# Sequence variants of a nanobody against a DUF2493 domain-containing protein

The target was a DUF2493 domain-containing protein from Pseudomonadota.

Target sequence: MCARPVSERPFLRVLVTGSTTWDNPETIRRALSQLPPHSVIVTGDTPGADACAIAVATGLGLTVQRMKKNRADQRAFPGEAWRGLNERMLATGIDLVLAFHADYGQPGCARGTVHMVELAGKSGTEVRIFRT

Starting nanobody, numbered sequentially along the chain: EVQLVESGGGLVQPGGSLRLSCAASGFTFSDGNMSWVRQAPGKGLEWIGRIYKSSVVYYNPSLKSLVTISRDNSKNTLYLQMNSLRAEDTATYYCARVGLTIEGSSPLAEDYWGQGTTVTVSS

Structure prediction before any mutation:
């Protein structure tokens, strides 16, 4: 029993998602500053939460992996390519989802975040939602 | 469909050690983040710690010197090692799968729980 399993690693892979209008970088900074060194931030490439997370993570010295919607997402989910992106981001091996969305919980709002919560729930991946 | 079954509880003398196990089924265990939580008789739930699929572990600061959380994905099993047990560690110990937290809401994010295993520390 000398070798550790390949899946064990000393860092987290953290998916950041949320509102395209999120403008409070301090909430994101407090959340990301608690992560182990060398943790990887996975994010989309839109304004708001994604853009804030990229800036904050870069300032903290964390690795950022940006992902974008592609043609396969559009084919799989016509008119809703963001669904395909969410699936692909989680499929990269996510330990923790952080979602930043002031309107989470309001009917008809935060569709991308709600979808991410549903997907993560199926695999047991932790989700933390910040509304402010 | 999700099932979590704890085992390994029982009576132990003060200063003793005990390892609890949690057998998981109904989901891909290697993808899941897991927690241990305990409840002493007549008390509220107390979070012990959380282990991520990466094997990174976060502990309740008041307990971290007494406990070690580990996992064996090949056996779909979560473990809690407890050392230097005291009477106040008498509790029902639950394993749980981590779920959703909304900041400012309930402190417990676990969506599926086992039935628990009872540890009694008595001289």
């Amino acid at each position: 029993m000398c070798a550790r399993p390949v899946s064990e690693r000393p860092f987290l892979r953290v998916l950041v998602t949320g509102s395209t209008t999120w403008d409070n970088p301090e909430t994101i900074r407090r959340a990301l500053s608690q992560l182990p060194p060398h943790s990887v931030i996975v994010t989309g490439d839109t304004p708001g939460a994604d853009a804030c997370a990229i800036a904050v993570a870069t300032g903290l010295g964390l690795t950022v992996q940006r992902m974008k919607k592609n043609r396969a997402d559009q084919r799989a989910f016509p008119g809703e390519a963001w669904r395909g992106l969410n699936e692909r981001m989680l499929a990269t091996g996510i330990d923790l989802v952080l979602a930043f969305h002031a309107d989470y919980g309001q009917p008809g709002c935060a569709r991308g975040t709600v979808h991410m919560v549903e997907l993560a729930g199926k695999s047991g991946t932790e989700v933390r939602i910040f509304r402010t | 469909e999700v099932q979590l079954v704890e085992s390994g509880g029982g009576l132990v003398q003060p200063g003793g050690s005990l390892r609890l196990s949690c057998a998981a089924s109904g989901f891909t265990f290697s993808d899941g983040n897991m927690s241990w939580v305990r409840q002493a008789p007549g008390k509220g739930l107390e979070w012990i710690g959380r282990i991520y699929k990466s094997s990174v572990v976060y502990y309740n600061p008041s307990l971290k010197s007494l406990v070690t959380i580990s996992r064996d994905n090949s056996k779909n099993t979560l473990y809690l090692q407890m050392n230097s047990l005291r009477a106040e560690d008498t509790a029902t110990y639950y394993c749980a799968r981590v779920g959703l937290t909304i900041e400012g809401s309930s402190p417990l994010a676990e969506d599926y729980w086992g039935q628990g295993t009872t540890v009694t520390v008595s001289s």

All structures and all effects of sequence changes were inferred from computational predictions, and none was measured.

## CDR3 and the target strand

The first variant carried L100I in CDR3, and computed binding went up sharply. L100 had lain against target V117, V127 and I129, a hydrophobic patch where a helix meets a strand, and isoleucine kept the contacts with V117 and V127. Elsewhere, binder S105 gained a hydrogen bond to target R131, while binder K53 lost its bond to the target I94 backbone and binder R97 eased away from target G124. Because β-branched side chains favor an extended backbone, isoleucine may have steadied the pairing of CDR3 with the target strand. This variant became the incumbent, the best design so far and the basis for the next comparison.

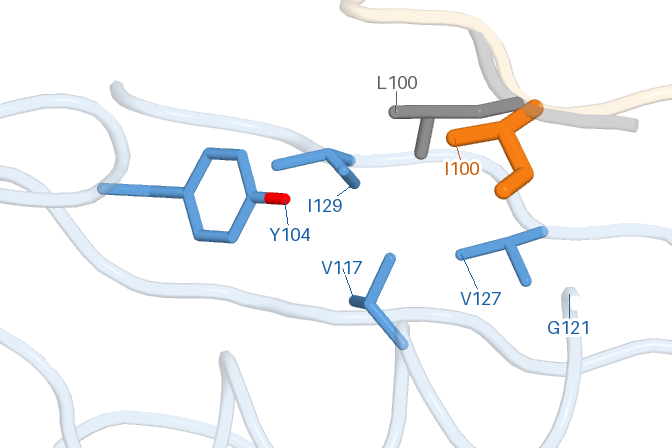
L100I is shown near target V117, V127 and I129, with the old side chain in gray, the new one in orange and target residues in blue. Here and below, any dashes link polar atoms that lie close in one sampled model; the text counts only contacts that most of the models share.

The neighboring swap G99N was predicted to be very harmful. G99 had formed a main-chain hydrogen bond with target V127, but the asparagine variant could not be placed reliably on the target. Glycine, which lacks a side chain, may allow a closer approach of the two backbones.

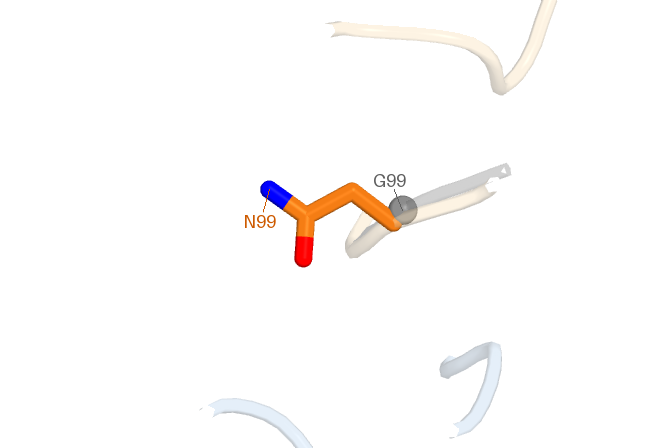
Close-up of G99N, with no target residue near enough to be drawn.

## CDR1 and CDR2 around target L12 and D95

For Y52K in CDR2, the predicted effect was strongly negative. The tyrosine had rested on target L12 and D95, and with lysine no dependable binding mode emerged. Although lysine could in principle pair with the aspartate, its flexible chain was probably a poor substitute for a flat ring against the leucine.

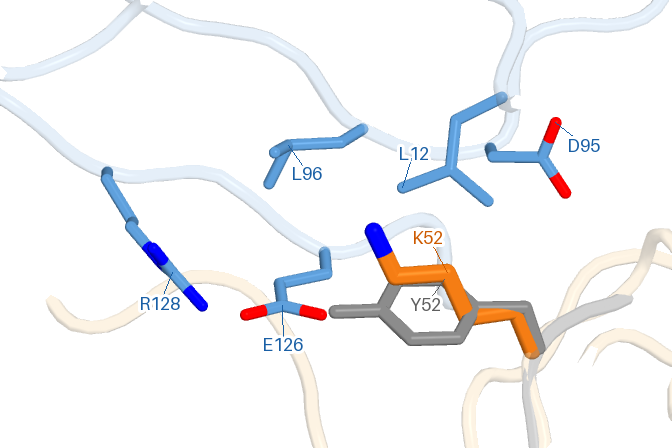
Y52K is laid onto the incumbent's pose beside target L12, D95, E126 and R128.

N33Y, in CDR1, was predicted to diminish binding greatly. The asparagine had hydrogen-bonded to both target E126 and the backbone of target D95. The variant's placement was uncertain, but a tyrosine is plausibly too long and bulky to reproduce that short polar bridge.

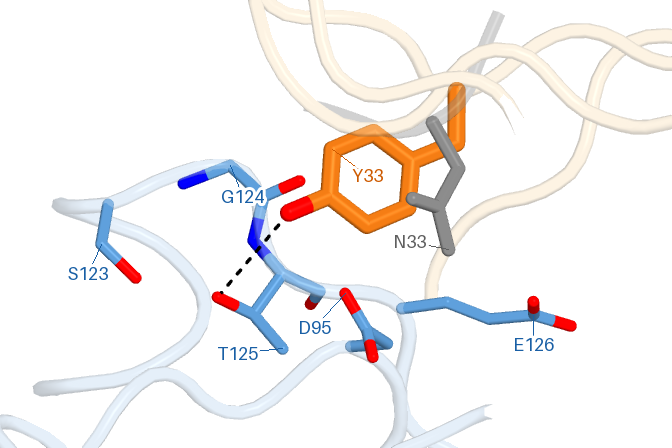
N33Y is shown with target D95, G124 and E126.

## The strand pairing and the CDR2 loop

With E103Y in CDR3, computed binding went down steeply. E103 had paired with the backbone of target I129 and leaned on target F130, whereas the tyrosine variant gave no trustworthy complex. Since a main-chain bond does not require glutamate, the cost may have come from removing a negative charge near target R128 or from the bulk of the ring.

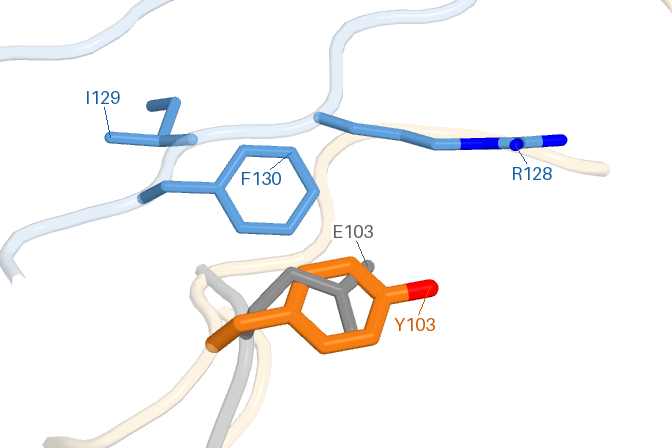
E103Y is shown with target R128, I129 and F130.

The next variant combined V57T and Y58D in CDR2 with G99H and T101I in CDR3, and its predicted effect was strongly negative. Binder position 57 lost a faint contact with target S7 and E8, and position 58 traded packing on target P36 for a salt bridge to target R128. H99 and I101 preserved the strand pairing and added contacts with target G121 and R128, respectively. However, binder I100 came off target V127, binder I102 off target Y104, and binder D31 off target S123. The larger CDR3 side chains may have displaced their neighbors, although no single swap could be blamed.

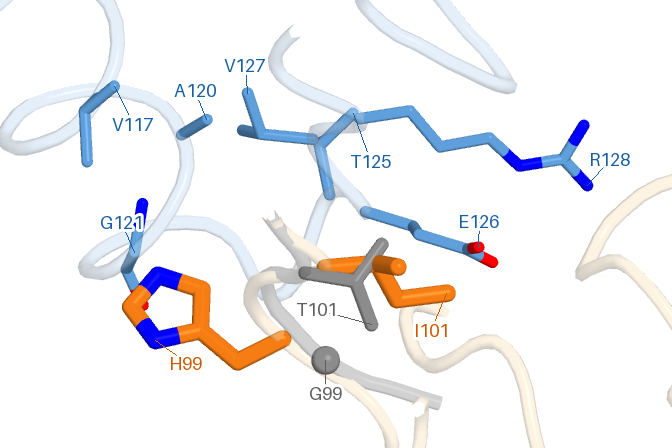
G99H and T101I are shown with target G121, E126, V127 and R128.

S54N in CDR2 was predicted to be very harmful. The serine had held target D95 through both its backbone and its hydroxyl, and the asparagine variant found no well-defined position. The longer amide probably could not match that compact hydrogen-bond geometry.

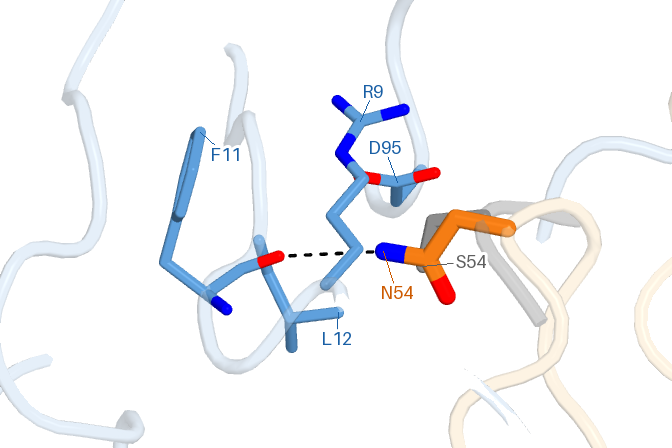
S54N is shown with target R9, F11, L12 and D95.

After the CDR3 swap T101D, computed binding went far down. T101 had sat at the center of the pairing, bonded to the backbones of target V127 and I129, and no reliable complex was obtained with aspartate. Aspartate is a poor strand former, and its charge may also have been repelled by target E126.

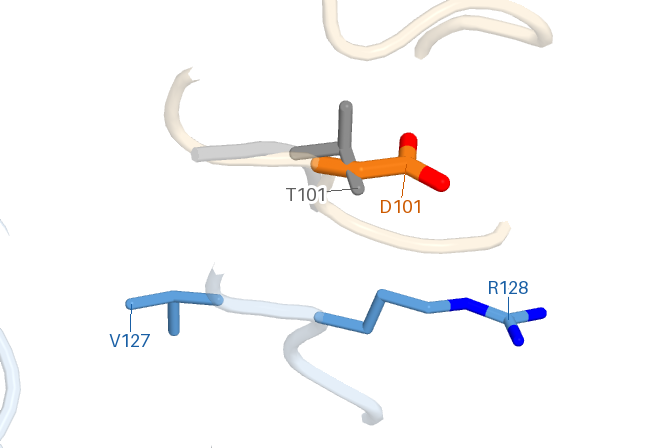
T101D is shown with target V127 and R128.

Y52T in CDR2 was predicted to diminish binding substantially. The swap removed the ring that had covered target L12 and D95, and left the nanobody's placement unresolved. Threonine retains a hydroxyl but is much shorter, which suggested that the ring's reach and surface mattered more.

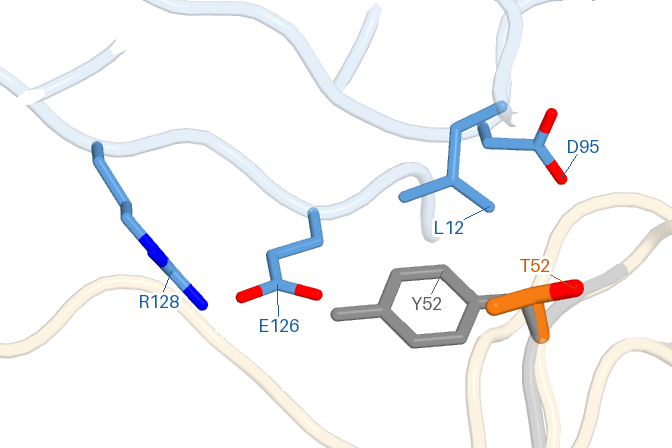
Y52T is laid onto the incumbent's pose beside target L12, D95, E126 and R128.

## CDR1 and CDR3 along target S123 to R131

N33S in CDR1 was combined with R97H, I102L and S105G in CDR3, and the set was predicted to be very harmful. The nanobody adopted a different pose, in which S33 lacked the bonds to target D95 and E126, and H97 lacked the former light touch on target G124. I102 had nestled against target Y104, I129 and R131, whereas L102 only grazed target L96 and E126 to R128. Binder position 105 exchanged its bond to target R131 for a backbone bond to target R128. With the whole interface rearranged, individual effects could not be separated.

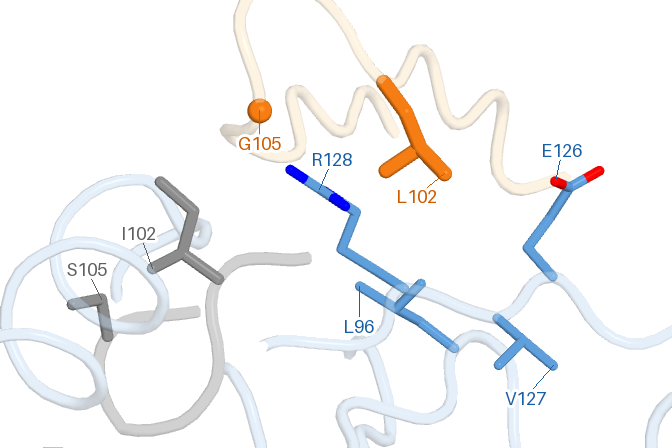
I102L and S105G are shown near target L96, E126, V127 and R128, with the earlier binder laid onto the new pose.

The predicted effect of G32Q in CDR1 was strongly negative. G32 had only brushed target G124, and the glutamine variant could not be positioned with confidence. So slight a contact did not explain the size of the loss.

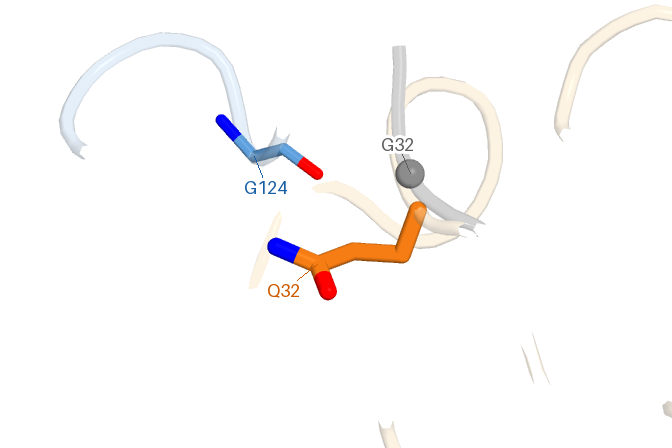
G32Q is shown with target G124.

When G99R, I100T, T101Q and E103L were introduced together in CDR3, computed binding went down sharply. The pose changed, and these positions lost their backbone bonds to target V127 and I129. R99 made no stable contact, T100 and Q101 merely skimmed target E126, and L103 settled on target L96 and R128. Losing both the strand pairing and the hydrophobic contact at binder position 100 was a likely cause, though no swap was isolated.

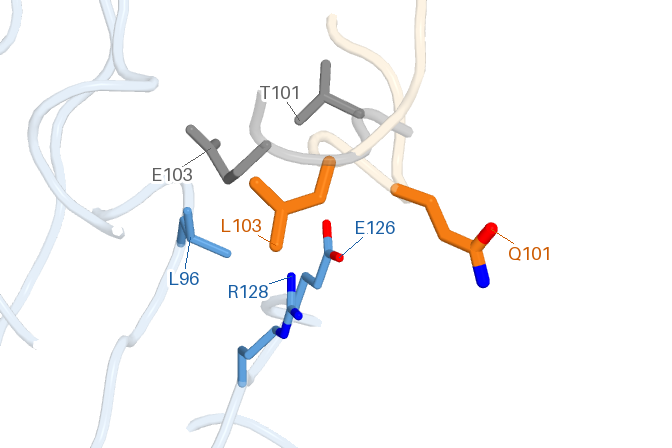
E103L and T101Q are shown near target L96, E126 and R128, with the earlier binder laid onto the new pose.

A variant spanning all three loops, with D31S, Y58D, T101I and I102F, was predicted to diminish binding greatly. S31 touched target S123 more lightly than D31 had, and D58 gave up the contact with target P36. I101 kept the backbone pairing and F102 still met target Y104, I129 and R131, but binder S105 lost its bond to that arginine. Added bulk in CDR3 may have been unfavorable, although these modest contact changes did not fully account for the result.

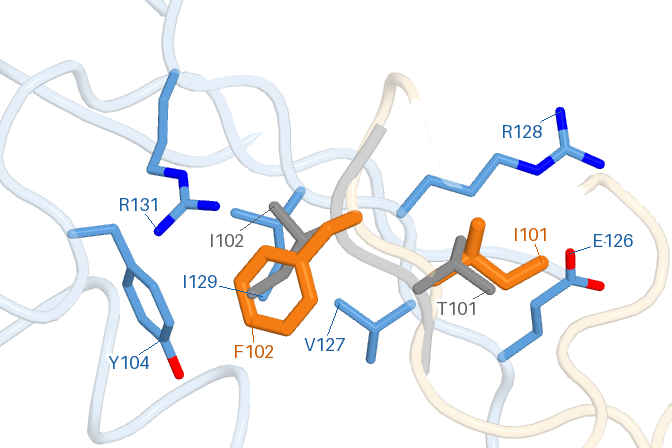
I102F and T101I are shown with target Y104, V127, R128, I129 and R131.

## The surface between target L12 and S123

Y52N in CDR2 was predicted to be very harmful. In place of the tyrosine's packing on target L12 and D95, there was no dependable arrangement to inspect. Together with the lysine and threonine variants, this pointed to a need for a large, probably aromatic side chain.

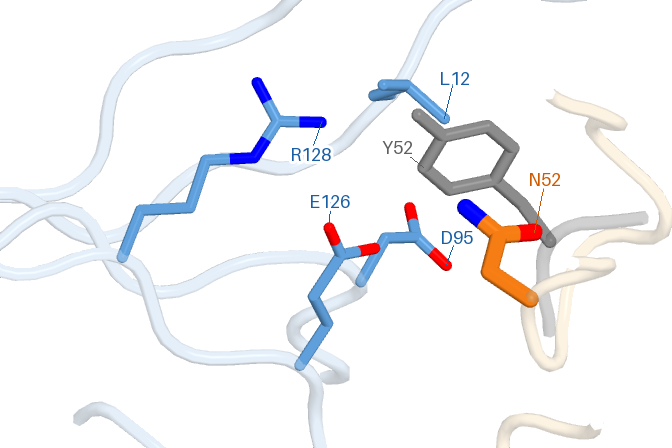
Y52N is shown with target L12, D95, E126 and R128.

With D31S and N33S in CDR1, V57T in CDR2 and A109G in CDR3, computed binding went down. S31 made only glancing contact around target S123, and S33 stayed near target D95 and E126 without the asparagine's hydrogen bonds. T57 lost a marginal contact, and binder position 109 had no persistent contact before or after. Serine may have been too short for the bridge at position 33, but the other swaps could have contributed.

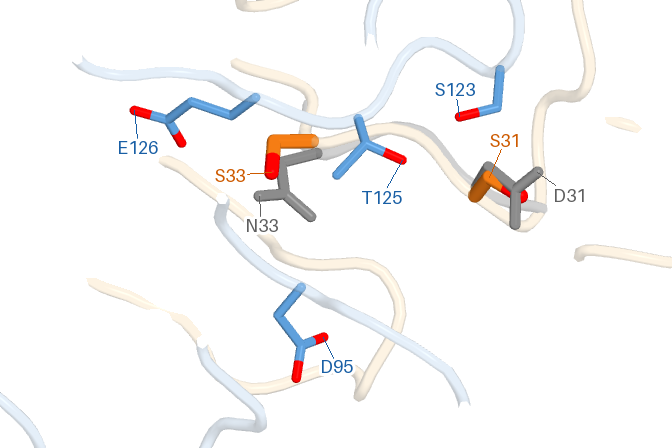
N33S and D31S are shown with target D95, S123, T125 and E126.

D31S alone was predicted to boost binding. Serine lay against target S123 as aspartate had, and binder N33 gained packing against target E126. A small neutral residue may suit this spot because the aspartate's charge had no salt-bridge partner on the target. This variant, carrying L100I and D31S, became the incumbent.

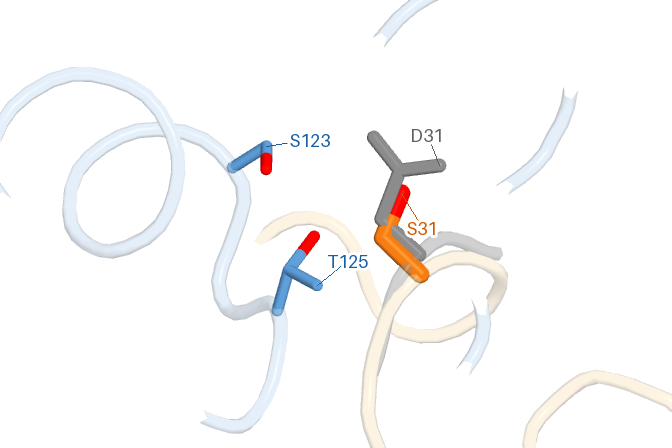
D31S is shown with target S123 and T125.

The adjacent swap G32Y was predicted to be harmless, leaving computed binding about level. Tyrosine packed against target G124, which glycine had hardly reached. Binder K53 gained a hydrogen bond to target T125 but stopped packing on target D95, binder N33 lost its packing on target E126, and binder Y58 lost a bond to the target Q34 backbone. Gains and losses may have cancelled, and size alone evidently did not explain the earlier glutamine result. The swap was not carried forward.

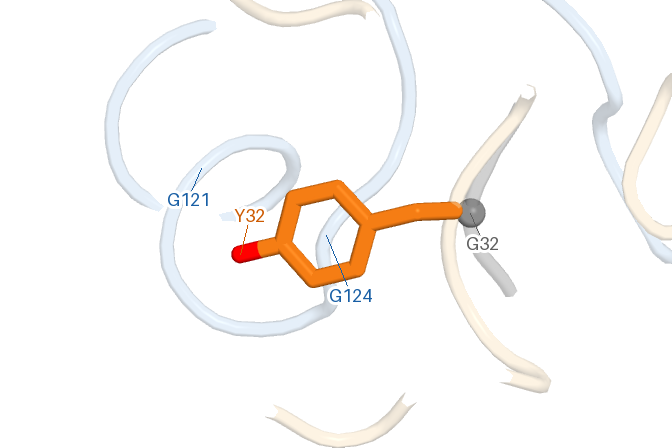
G32Y is shown with target G121 and G124.

## Packing at target L12 and I129

Y52F, S55H and Y58D in CDR2 were combined with I102V in CDR3, and the predicted effect was positive. F52 stayed on target L12 but no longer packed on target D95, consistent with the ring mattering more than the hydroxyl. H55 lightly reached target V6 and S7, where serine had made no lasting contact, while D58 lost the tyrosine's contacts with target Q34 and P36. V102, smaller but still β-branched, retained the packing on target Y104, I129 and R131. The contacts did not clearly explain the gain, and no swap could be credited alone. All four were carried into the new incumbent.

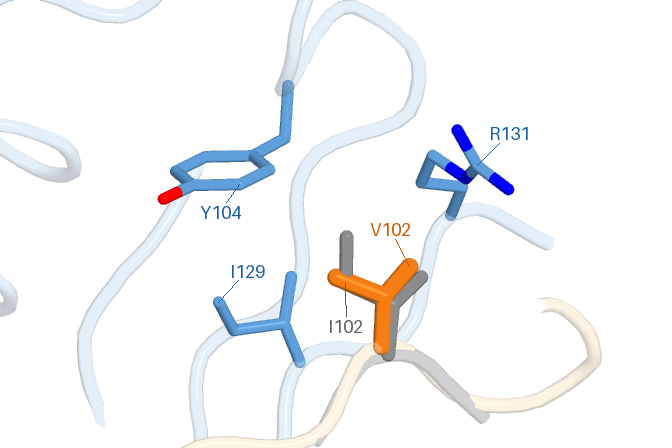
I102V is shown with target Y104, I129 and R131.

## The whole interface

The best design carried D31S, Y52F, S55H, Y58D, L100I and I102V, and its computed binding was far above that of the starting nanobody.

Final sequence: EVQLVESGGGLVQPGGSLRLSCAASGFTFSSGNMSWVRQAPGKGLEWIGRIFKSHVVDYNPSLKSLVTISRDNSKNTLYLQMNSLRAEDTATYYCARVGITVEGSSPLAEDYWGQGTTVTVSS

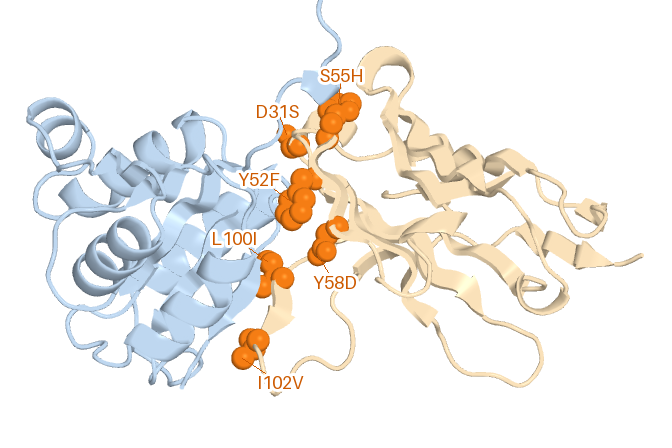
The final complex is shown with the target in pale blue, the binder in pale orange and the side chains that differ from the start as orange spheres.

The predictions favored a binder whose residues 99 to 103 paired as a strand with target V127 and I129. That segment did best with glycine at 99 and a β-branched run after it: isoleucine at 100 against target V117 and V127, threonine at 101, and valine or isoleucine at 102 against target Y104, I129 and R131. Glutamate was favored at 103, where it formed a salt bridge with target R128 in the final model.

Outside CDR3, the predictions favored an aromatic ring at binder position 52 over target L12, serine at 54 to bond with target D95, asparagine at 33 to link target D95 and E126, and a small neutral residue at 31. Binder R50, paired with target E126, and binder V56, lying on target P10 to L12, also supported the interface but were never varied. Binder positions 55 and 58 appeared more permissive.

The predictions disfavored non-aromatic polar residues at binder position 52, asparagine at 54 or 99, tyrosine at 33 or 103, aspartate at 101 and glutamine at 32. Every combination that replaced G99 or T101 also fared poorly, even when it added new contacts.